# Side-chain substitutions in a minibinder against a Streptomyces TnsA endonuclease domain protein

The surface covered by the binder combines a stretch of β-sheet, the helices beside it and several arginine-bearing loops. It belongs to the target, a TnsA endonuclease N-terminal domain-containing protein from Streptomyces. The 64-residue minibinder meets it mainly through its second and third helices and a short C-terminal strand. All structures and outcomes described here are computed, not measured.

Target sequence: MPTDVDAGRFGLDLGDGWTRRWTVSWRAGGDDASCSVHDLVQEPVLTSDPMRHFTWRRDQRHRPGLQFLTSTGRHHGAESLEESRVLLALDFAGDVVDVVSQPLKISFATCGKRRSHTPDYLVVTRGGVWLIDVRPEPLIKESDRESFAAAAEVAVACGWRYAVAARWREHAFAGLDAMASRRRLRSDPLGLRPVLLAEVGGGRRFGELAAATGCEPVARAQLLHLLWSRQLGVDLAGPLGDRSLVMPAGEAGR

Starting binder sequence: MSRRERRYERILRRARKAFKEGKYGKAIYYYSKFLRTDSDDSDARLEAEEGLLILLYFGYIKSR

The predicted pose of the binder on its target:
């Protein structure tokens, strides 16, 4: 169930002229830049450097890292396992053009004081622009809801969409992770992809389809790749396994 | 409307119907099928992107 961001708006100073009072800052070429929210849409934020540089540290509960996205052909920063998983979902959707980690810091006014917030991602897709925060649901505090509401208001002012990734649906990550293990599978030396695409018919169980080729371990790898690349489909609301119904993409390429 | 445009619209209608009916597996399937097309309808692509994100994880999304 999506959490309503409006719950956090109550404390925000959204009175007349608020877009000129709230500011956004980012790094560009090693220098700091800033502007009002009012002027933000004209700025080259998509070329910004991350607000924080990622490093490996011995004392971290989670190691920050780099995540490869097949959609962009590049690595992108993730400060947590939860961020890596969100990047995986974006890569699966396959509509991503670019991702900027920690793209900007919002300085926003509340009834009592000025606060700041750095969203986790700015994502350019073929459909538009998303501003995304990643926060595990048990860790969301009242002050976080206020920060999310502020980020949402900035996004709306810029014509962007805003999302908070709080919790994976049951089975969805495990299924995507399994498919992702074969997302970069380039070769098909046994020619199994055309066979699997033909054998799926109107729908067939994963295990049966793999067994039909006579080369079961190789077929399983190719099936996971075809699912990742959306040439075949599966219901990710349930566990991905031998009993999963694999569906054709229908008129793929038509 | 061209034949391609009618096909893309049909895919999106199937996704919406499945989503409304609580058939989330079908909704994931049809939204991802739409995003594999070469449609340049930005609003439709944003809808499909939003639908997939909602279906994959819990959180919230601010619409326009």
């Amino acid at each position: 169930m999506p959490t309503d961001v409006d719950a956090g708006r109550f404390g925000l100073d959204l009175g007349d002229g608020w877009t000129r009072r709230w500011t956004v800052s980012w790094r560009a070429g090693g220098d700091d830049a800033s502007c009002s929210v009012h002027d933000l849409v004209q700025e080259p934020v998509l070329t910004s450097d991350p607000m924080r540089h990622f490093t490996w540290r011995r004392d971290q509960r989670h190691r920050p890292g780099l995540q490869f996205l097949t959609s962009t052909g590049r690595h992108h920063g993730a400060e947590s396992l939860e961020e890596s998983r969100v990047l995986l979902a974006l890569d699966f959707a396959g509509d991503v053009v670019d991702v900027v980690s920690q793209p900007l810091k919002i300085s926003f006014a509340t009834c009592g004081k000025r606060r700041s917030h750095t969203p986790d991602y700015l994502v350019v897709t073929r459909g538009g622009v998303w501003l995304i925060d990643v926060r595990p649901e048990p860790l969301i505090k009242e002050s976080d809801r206020e920060s999310f509401a502020a980020a949402a208001e900035v996004a709306v002012a810029c014509g962007w969409r805003y999302a908070v990734a709080a919790r994976w649906r049951e089975h969805a990550f495990a299924g995507l992770d399994a498919m992702a293990s074969r997302r970069r599978l380039r070769s098909d030396p046994l020619g199994l992809r055309p066979v699997l695409l033909a054998e799926v018919g109107g729908g067939r169980r994963f295990g049966e389809l793999a067994a039909a080729t006579g080369c079961e371990p190789v077929a399983r790898a190719q099936l996971l790749h075809l699912l990742w690349s959306r040439q075949l489909g599966v219901d990710l609301a349930g566990p991905l396994g031998d009993r999963s119904l694999v569906m054709p993409a229908g008129e793929a390429g038509r | 409307m061209s034949r391609r445009e009618r096909r893309y619209e049909r895919i999106l209608r199937r996704a919406r119907k499945a989503f409304k009916e609580g058939k989330y597996g079908k909704a994931i399937y049809y939204y991802s099928k739409f995003l594999r097309t070469d449609s340049d309808d930005s609003d439709a692509r944003l809808e499909a992107e939003e639908g997939l994100l909602i279906l994959l994880y819990f959180g919230y999304i601010k619409s326009r």

Each trial modifies the current lead, initially the starting binder, and is compared with it.

## Trial 1: R36Q, R45N and Y57D

Binder R36 lies against target R230, R45 forms a salt bridge with target D95, and Y57 packs on target A165, R167 and W168. For predicted binding, the combination is detrimental. No reliable pose emerges. Losing the salt bridge or the aromatic packing could each be responsible.

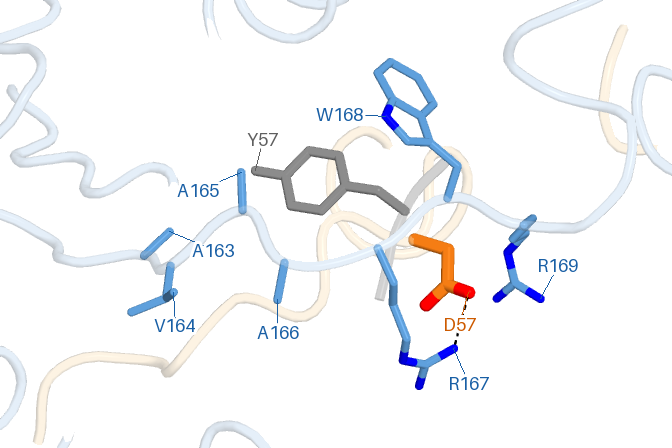
Y57D beside target A165, R167 and W168, with the old side chain gray, the new one orange and target residues blue. Only one of the repeated predictions is pictured each time, with dashes for its possible hydrogen bonds; the text goes by what most predictions agree on, which may be fewer bonds.

## Trial 2: L35E and K62M

Binder L35 rests on target D95, while K62, in the strand, pairs with target D6. The variant is predicted to perform far worse than the current lead. Its placement is uncertain. Glutamate may be repelled by D95, and methionine cannot form a salt bridge.

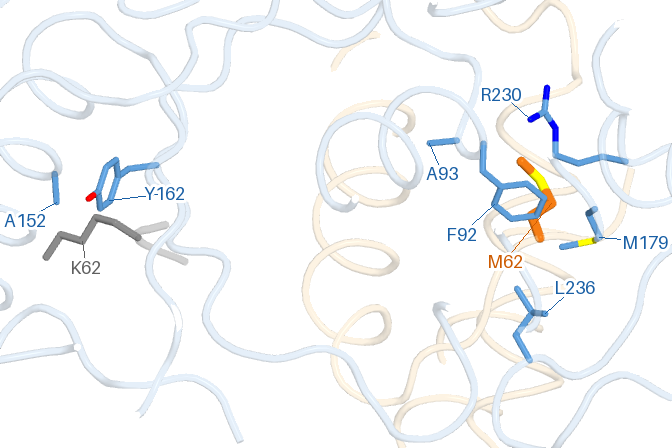
K62M overlaid on the earlier design's pose, with target residues including A152 and Y162.

## Trial 3: S32A and E50D

Binder S32 touches target R230; E50 packs on target W130 and pairs with R161. The computed verdict is a severely impaired binder, with no dependable pose. The shorter aspartate may reach its partners poorly, although the lost serine hydroxyl could also matter.

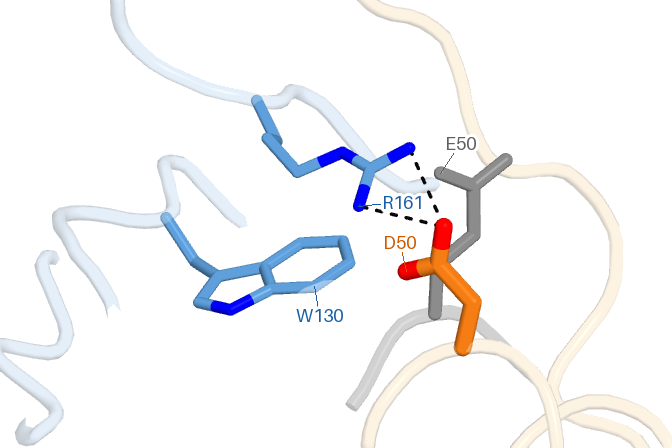
E50D beside target W130 and R161.

## Trial 4: R7D and R14I

In the binder's first helix, R7 grazes target R254 and R14 has no persistent partner. Predicted affinity improves, and the variant becomes the current lead. Neither new residue holds a contact, so the cause is unclear. Elsewhere, binder Y29 and S32 gain hydrogen bonds to target R230, and L35 reaches target A93.

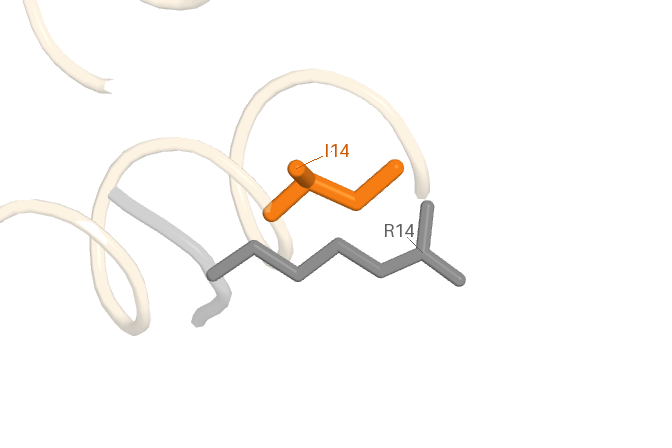
R14I, with no target residue close enough to be drawn.

## Trial 5: L56I, G59S and K62M

Binder L56 makes a backbone hydrogen bond with target R169, G59 brushes target V164 and A166, and K62 pairs with target D6. With these substitutions, binding is expected to fall sharply. The complex cannot be modelled with confidence. K62M again accompanies a loss, but isoleucine and serine might also strain the backbone leading into the strand.

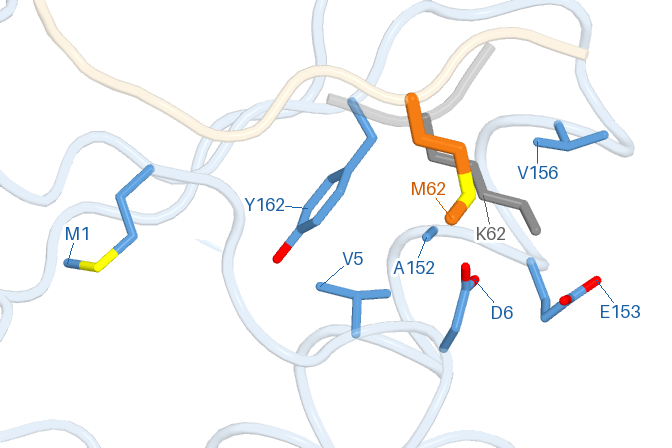
K62M near target D6, A152, E153 and V156.

## Trial 6: K26E, S32H and E47L

Binder K26 touches target G253, S32 sits against target F92 and hydrogen-bonds to R230, and E47 only skims target R161. The set is a large predicted loss for binding and yields no trustworthy pose. Histidine may be too bulky for the serine's site, though its effect is not isolated.

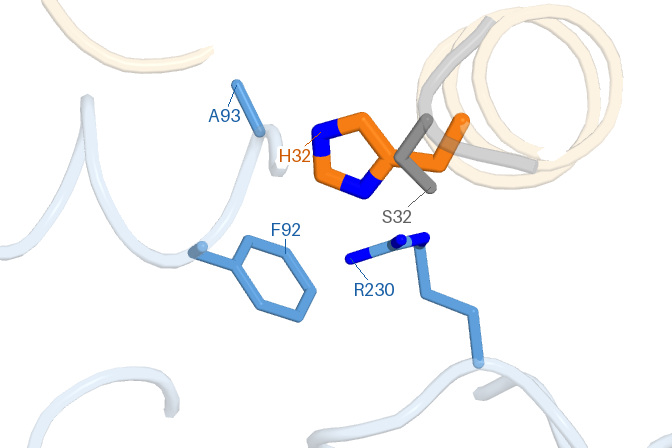
S32H beside target F92, A93 and R230.

## Trial 7: R45Q

Binder R45, in the third helix, pairs with target D95 and lies along R126 and G127. As far as modelled binding goes, R45Q is strongly detrimental. No convincing pose remains. Glutamine is polar but uncharged, so this lone substitution suggests that the salt bridge outweighs any repulsion from R126.

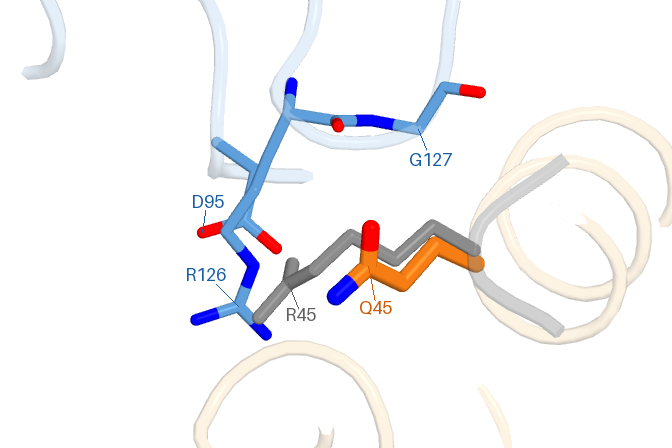
R45Q beside target D95, R126 and G127.

## Trial 8: R45S and L55S

Binder R45 holds its salt bridge to target D95, whereas L55 has only glancing contact with target R169. The double-serine form is predicted to perform much worse than the current lead, and its position is unresolved. Serine lacks arginine's charge and reach, which probably suffices to explain the result.

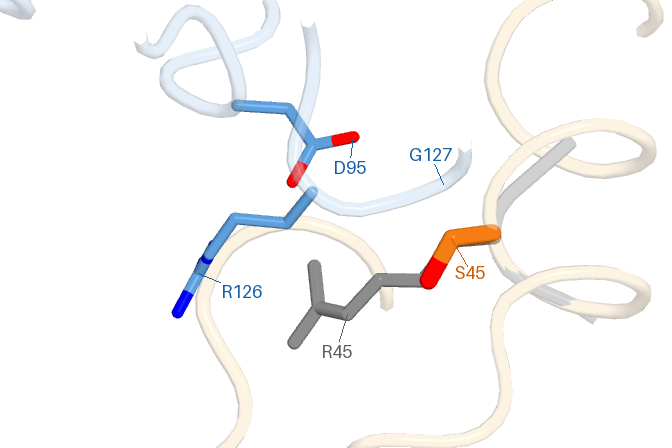
R45S overlaid on the earlier design's pose, beside target D95, R126 and G127.

## Trial 9: F58Y

Binder F58, in the loop before the strand, packs on target R167 and R169 and makes backbone hydrogen bonds with A166 and R167. The prediction is an improved binder, and F58Y is carried forward. Tyrosine keeps these contacts and adds a hydrogen bond to R169. Its hydroxyl likely suits this polar, arginine-lined edge.

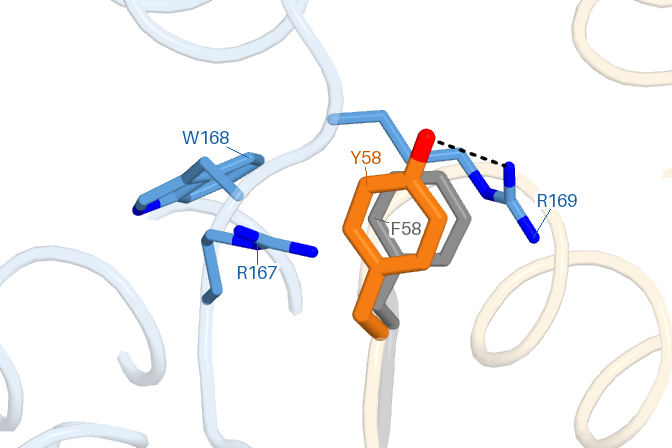
F58Y beside target R167, W168 and R169.

## Trial 10: L35M and R45V

Binder L35 packs on target A93 and D95, the aspartate that R45 also engages. Computed affinity is greatly diminished. M35 trades that packing for a backbone hydrogen bond to target R126, and binder S32 loses its bond to target R230. V45 still touches target R126 and G127 but forms no salt bridge, again suggesting that packing cannot replace the charge.

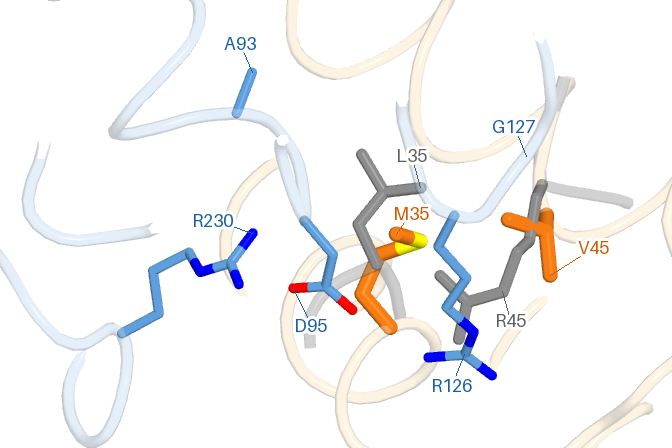
R45V and L35M near target A93, D95, R126 and G127.

## Trial 11: I14R, S42V and R64P

Binder I14 has no lasting contact, S42 grazes target R126 and G127, and R64 grazes target V156 and R161. Binding is expected to rise with these substitutions, and all enter the current lead. The restored R14 pairs with target E251, V42 packs on G127, and P64 settles against V156, G159, W160 and R161. Binder K62 also gains a salt bridge to target E153. Closer packing and added charge pairing may both contribute.

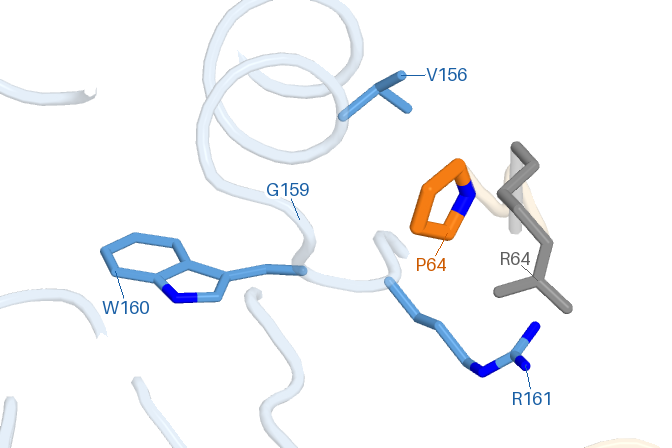
R64P beside target V156, G159, W160 and R161.

## Trial 12: Y29K, Y57N and P64I

Binder Y29 packs on target R230 and G233. Y57 lies against target V86, A165, R167 and W168, hydrogen-bonding to the backbone of R85 and V86, while P64 covers target G159 to R161. The combination is a major predicted loss for binding, without a reliable pose. Removing the aromatic rings probably costs packing, and lysine may be repelled by R230.

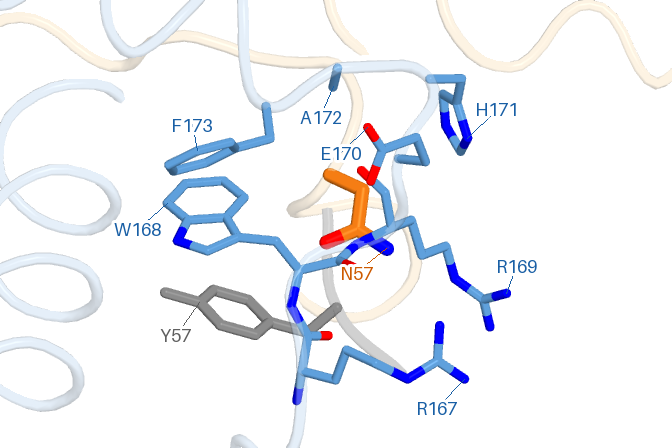
Y57N overlaid on the earlier design's pose, near target R167, W168 and R169.

## Trial 13: L46Y and Y57F

Binder L46 touches target G127 and R161; Y57 occupies the site between target V86, A165 and W168. For predicted binding, the pair is beneficial, and both substitutions are retained. Y46 extends its packing to target G128 and W130 and hydrogen-bonds to the V129 backbone. F57 gives up the tyrosine's hydrogen bonds but adds contact with target A89. Either the broader coverage at 46 or a better nonpolar fit at 57 could account for the gain.

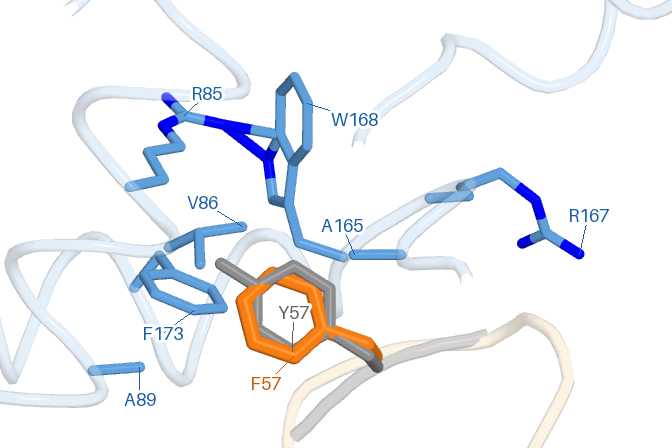
Y57F among target V86, A89, A165 and W168.

## Trial 14: Y60F

Binder Y60, in the strand, packs on target V5, D6, Y162 and V164 and hydrogen-bonds to D6. The Y60F form is modelled to perform worse than the current lead. Phenylalanine keeps the backbone pairing with V164, but packs only on T3 and V5 and loses the bond to D6. The hydroxyl probably helps seat the ring.

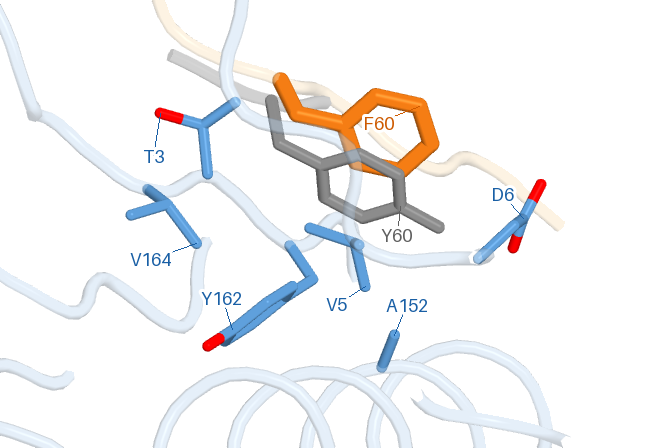
Y60F near target T3, V5, D6, Y162 and V164.

## Trial 15: K26G, R36S and E50A

Binder K26 has no stable partner, R36 hydrogen-bonds to the target F92 backbone and packs on G94 and R230, and E50 pairs with target R161. The predicted result is an impaired binder. G26 makes no steady contact, S36 scarcely reaches R230, and A50 still touches target W130 but loses the salt bridge. These lost polar contacts are plausible causes, and glycine may also loosen the helix.

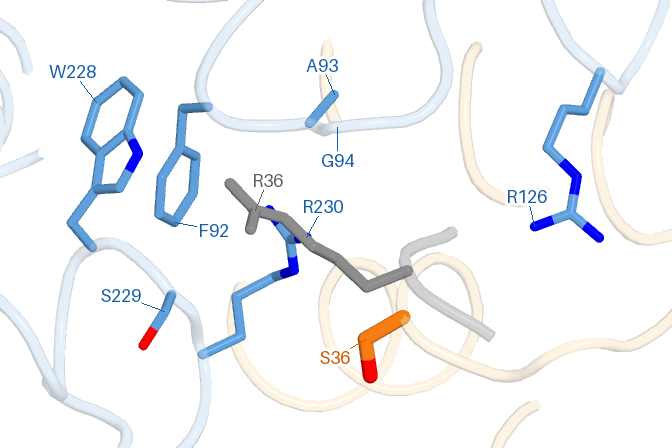
R36S near target F92, G94 and R230.

## Trial 16: Y24E and G25N

In the binder's second helix, Y24 lightly touches target R169 and G25 skirts target V234 to A237. Predicted affinity is diminished. E24 gains a salt bridge with R169 and N25 a hydrogen bond to the target L236 backbone, but binder I28 loses its packing on L236. The new polar contacts may not repay that nonpolar one.

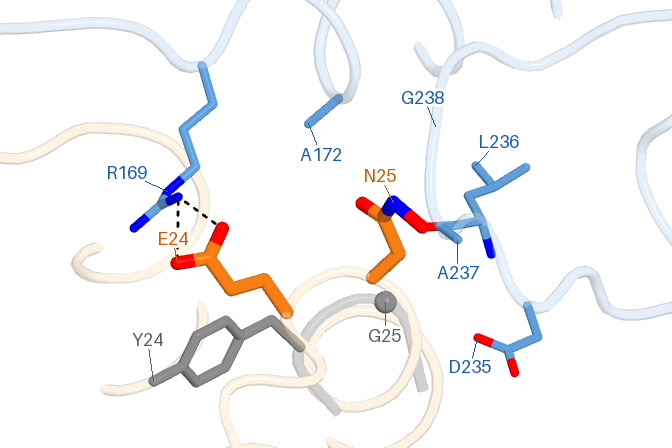
G25N and Y24E near target R169, D235, L236 and A237.

## Trial 17: K26E and F57A

Binder K26 makes no sustained contact, whereas F57 packs on target V86, A89, A165 and W168. With these substitutions, binding is expected to drop steeply. E26 likewise finds no partner, and A57 only grazes its surroundings. Binder Y58 and Y60 also lose hydrogen bonds to target A166 and D6, respectively. The vacated hydrophobic site is the likeliest cause.

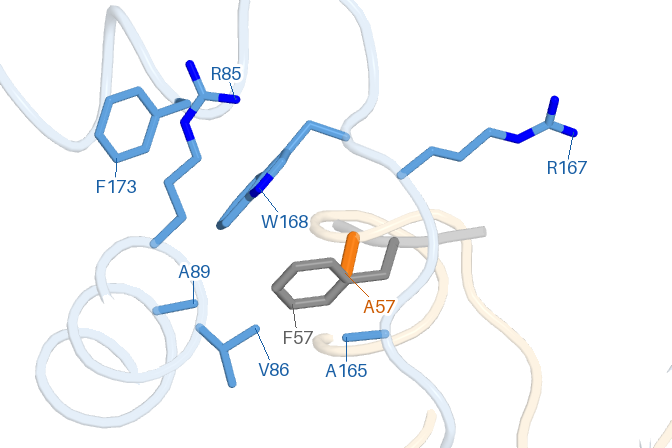
F57A among target V86, A89, A165 and W168.

## What the predictions favor

The best design comes from trial 13 and carries R7D, S42V, L46Y, Y57F, F58Y and R64P. Its interface is modelled with confidence, and its predicted binding far exceeds that of the starting binder.

Final binder sequence: MSRRERDYERILRRARKAFKEGKYGKAIYYYSKFLRTDSDDVDARYEAEEGLLILLFYGYIKSP

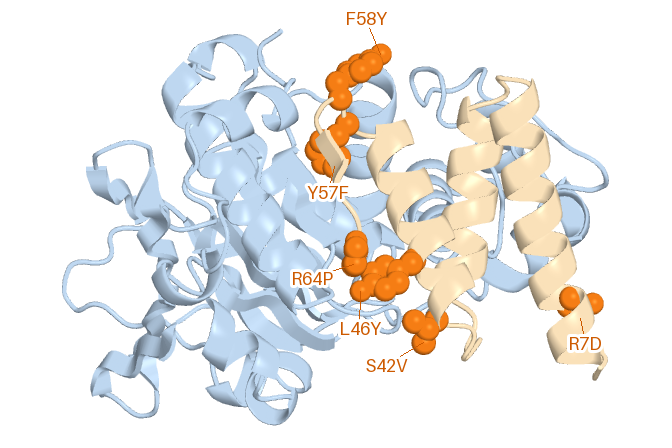
The whole final complex, with the target pale blue, the binder pale orange and side chains that differ from the start as orange spheres.

Single substitutions give the clearest guidance. The predictions favor arginine at binder position 45, facing target D95, and tyrosine over phenylalanine at both 58 and 60. Y60 hydrogen-bonds to target D6, while the bond from Y58 to target R169 does not persist in the final model. Backbone pairing of binder 58, 60 and 62 with target R167, V164 and Y162 supports this region.

Combined substitutions give less certain guidance. They favor an aromatic ring at binder 57, between target V86 and W168, and tyrosine at 46, beside target W130. Compact nonpolar residues appear to suit 42 and 64. The modelled interface also favors retaining binder E50 opposite target R161, K62 near target E153, and S32 and R36 beside target F92 and R230.

The changes to avoid are neutralizing binder position 45, placing small or polar residues at 57, and removing the hydroxyl at 60. Shortening E50 or adding peripheral polar contacts at the expense of packing on target L236 also accompanies weaker predicted binding.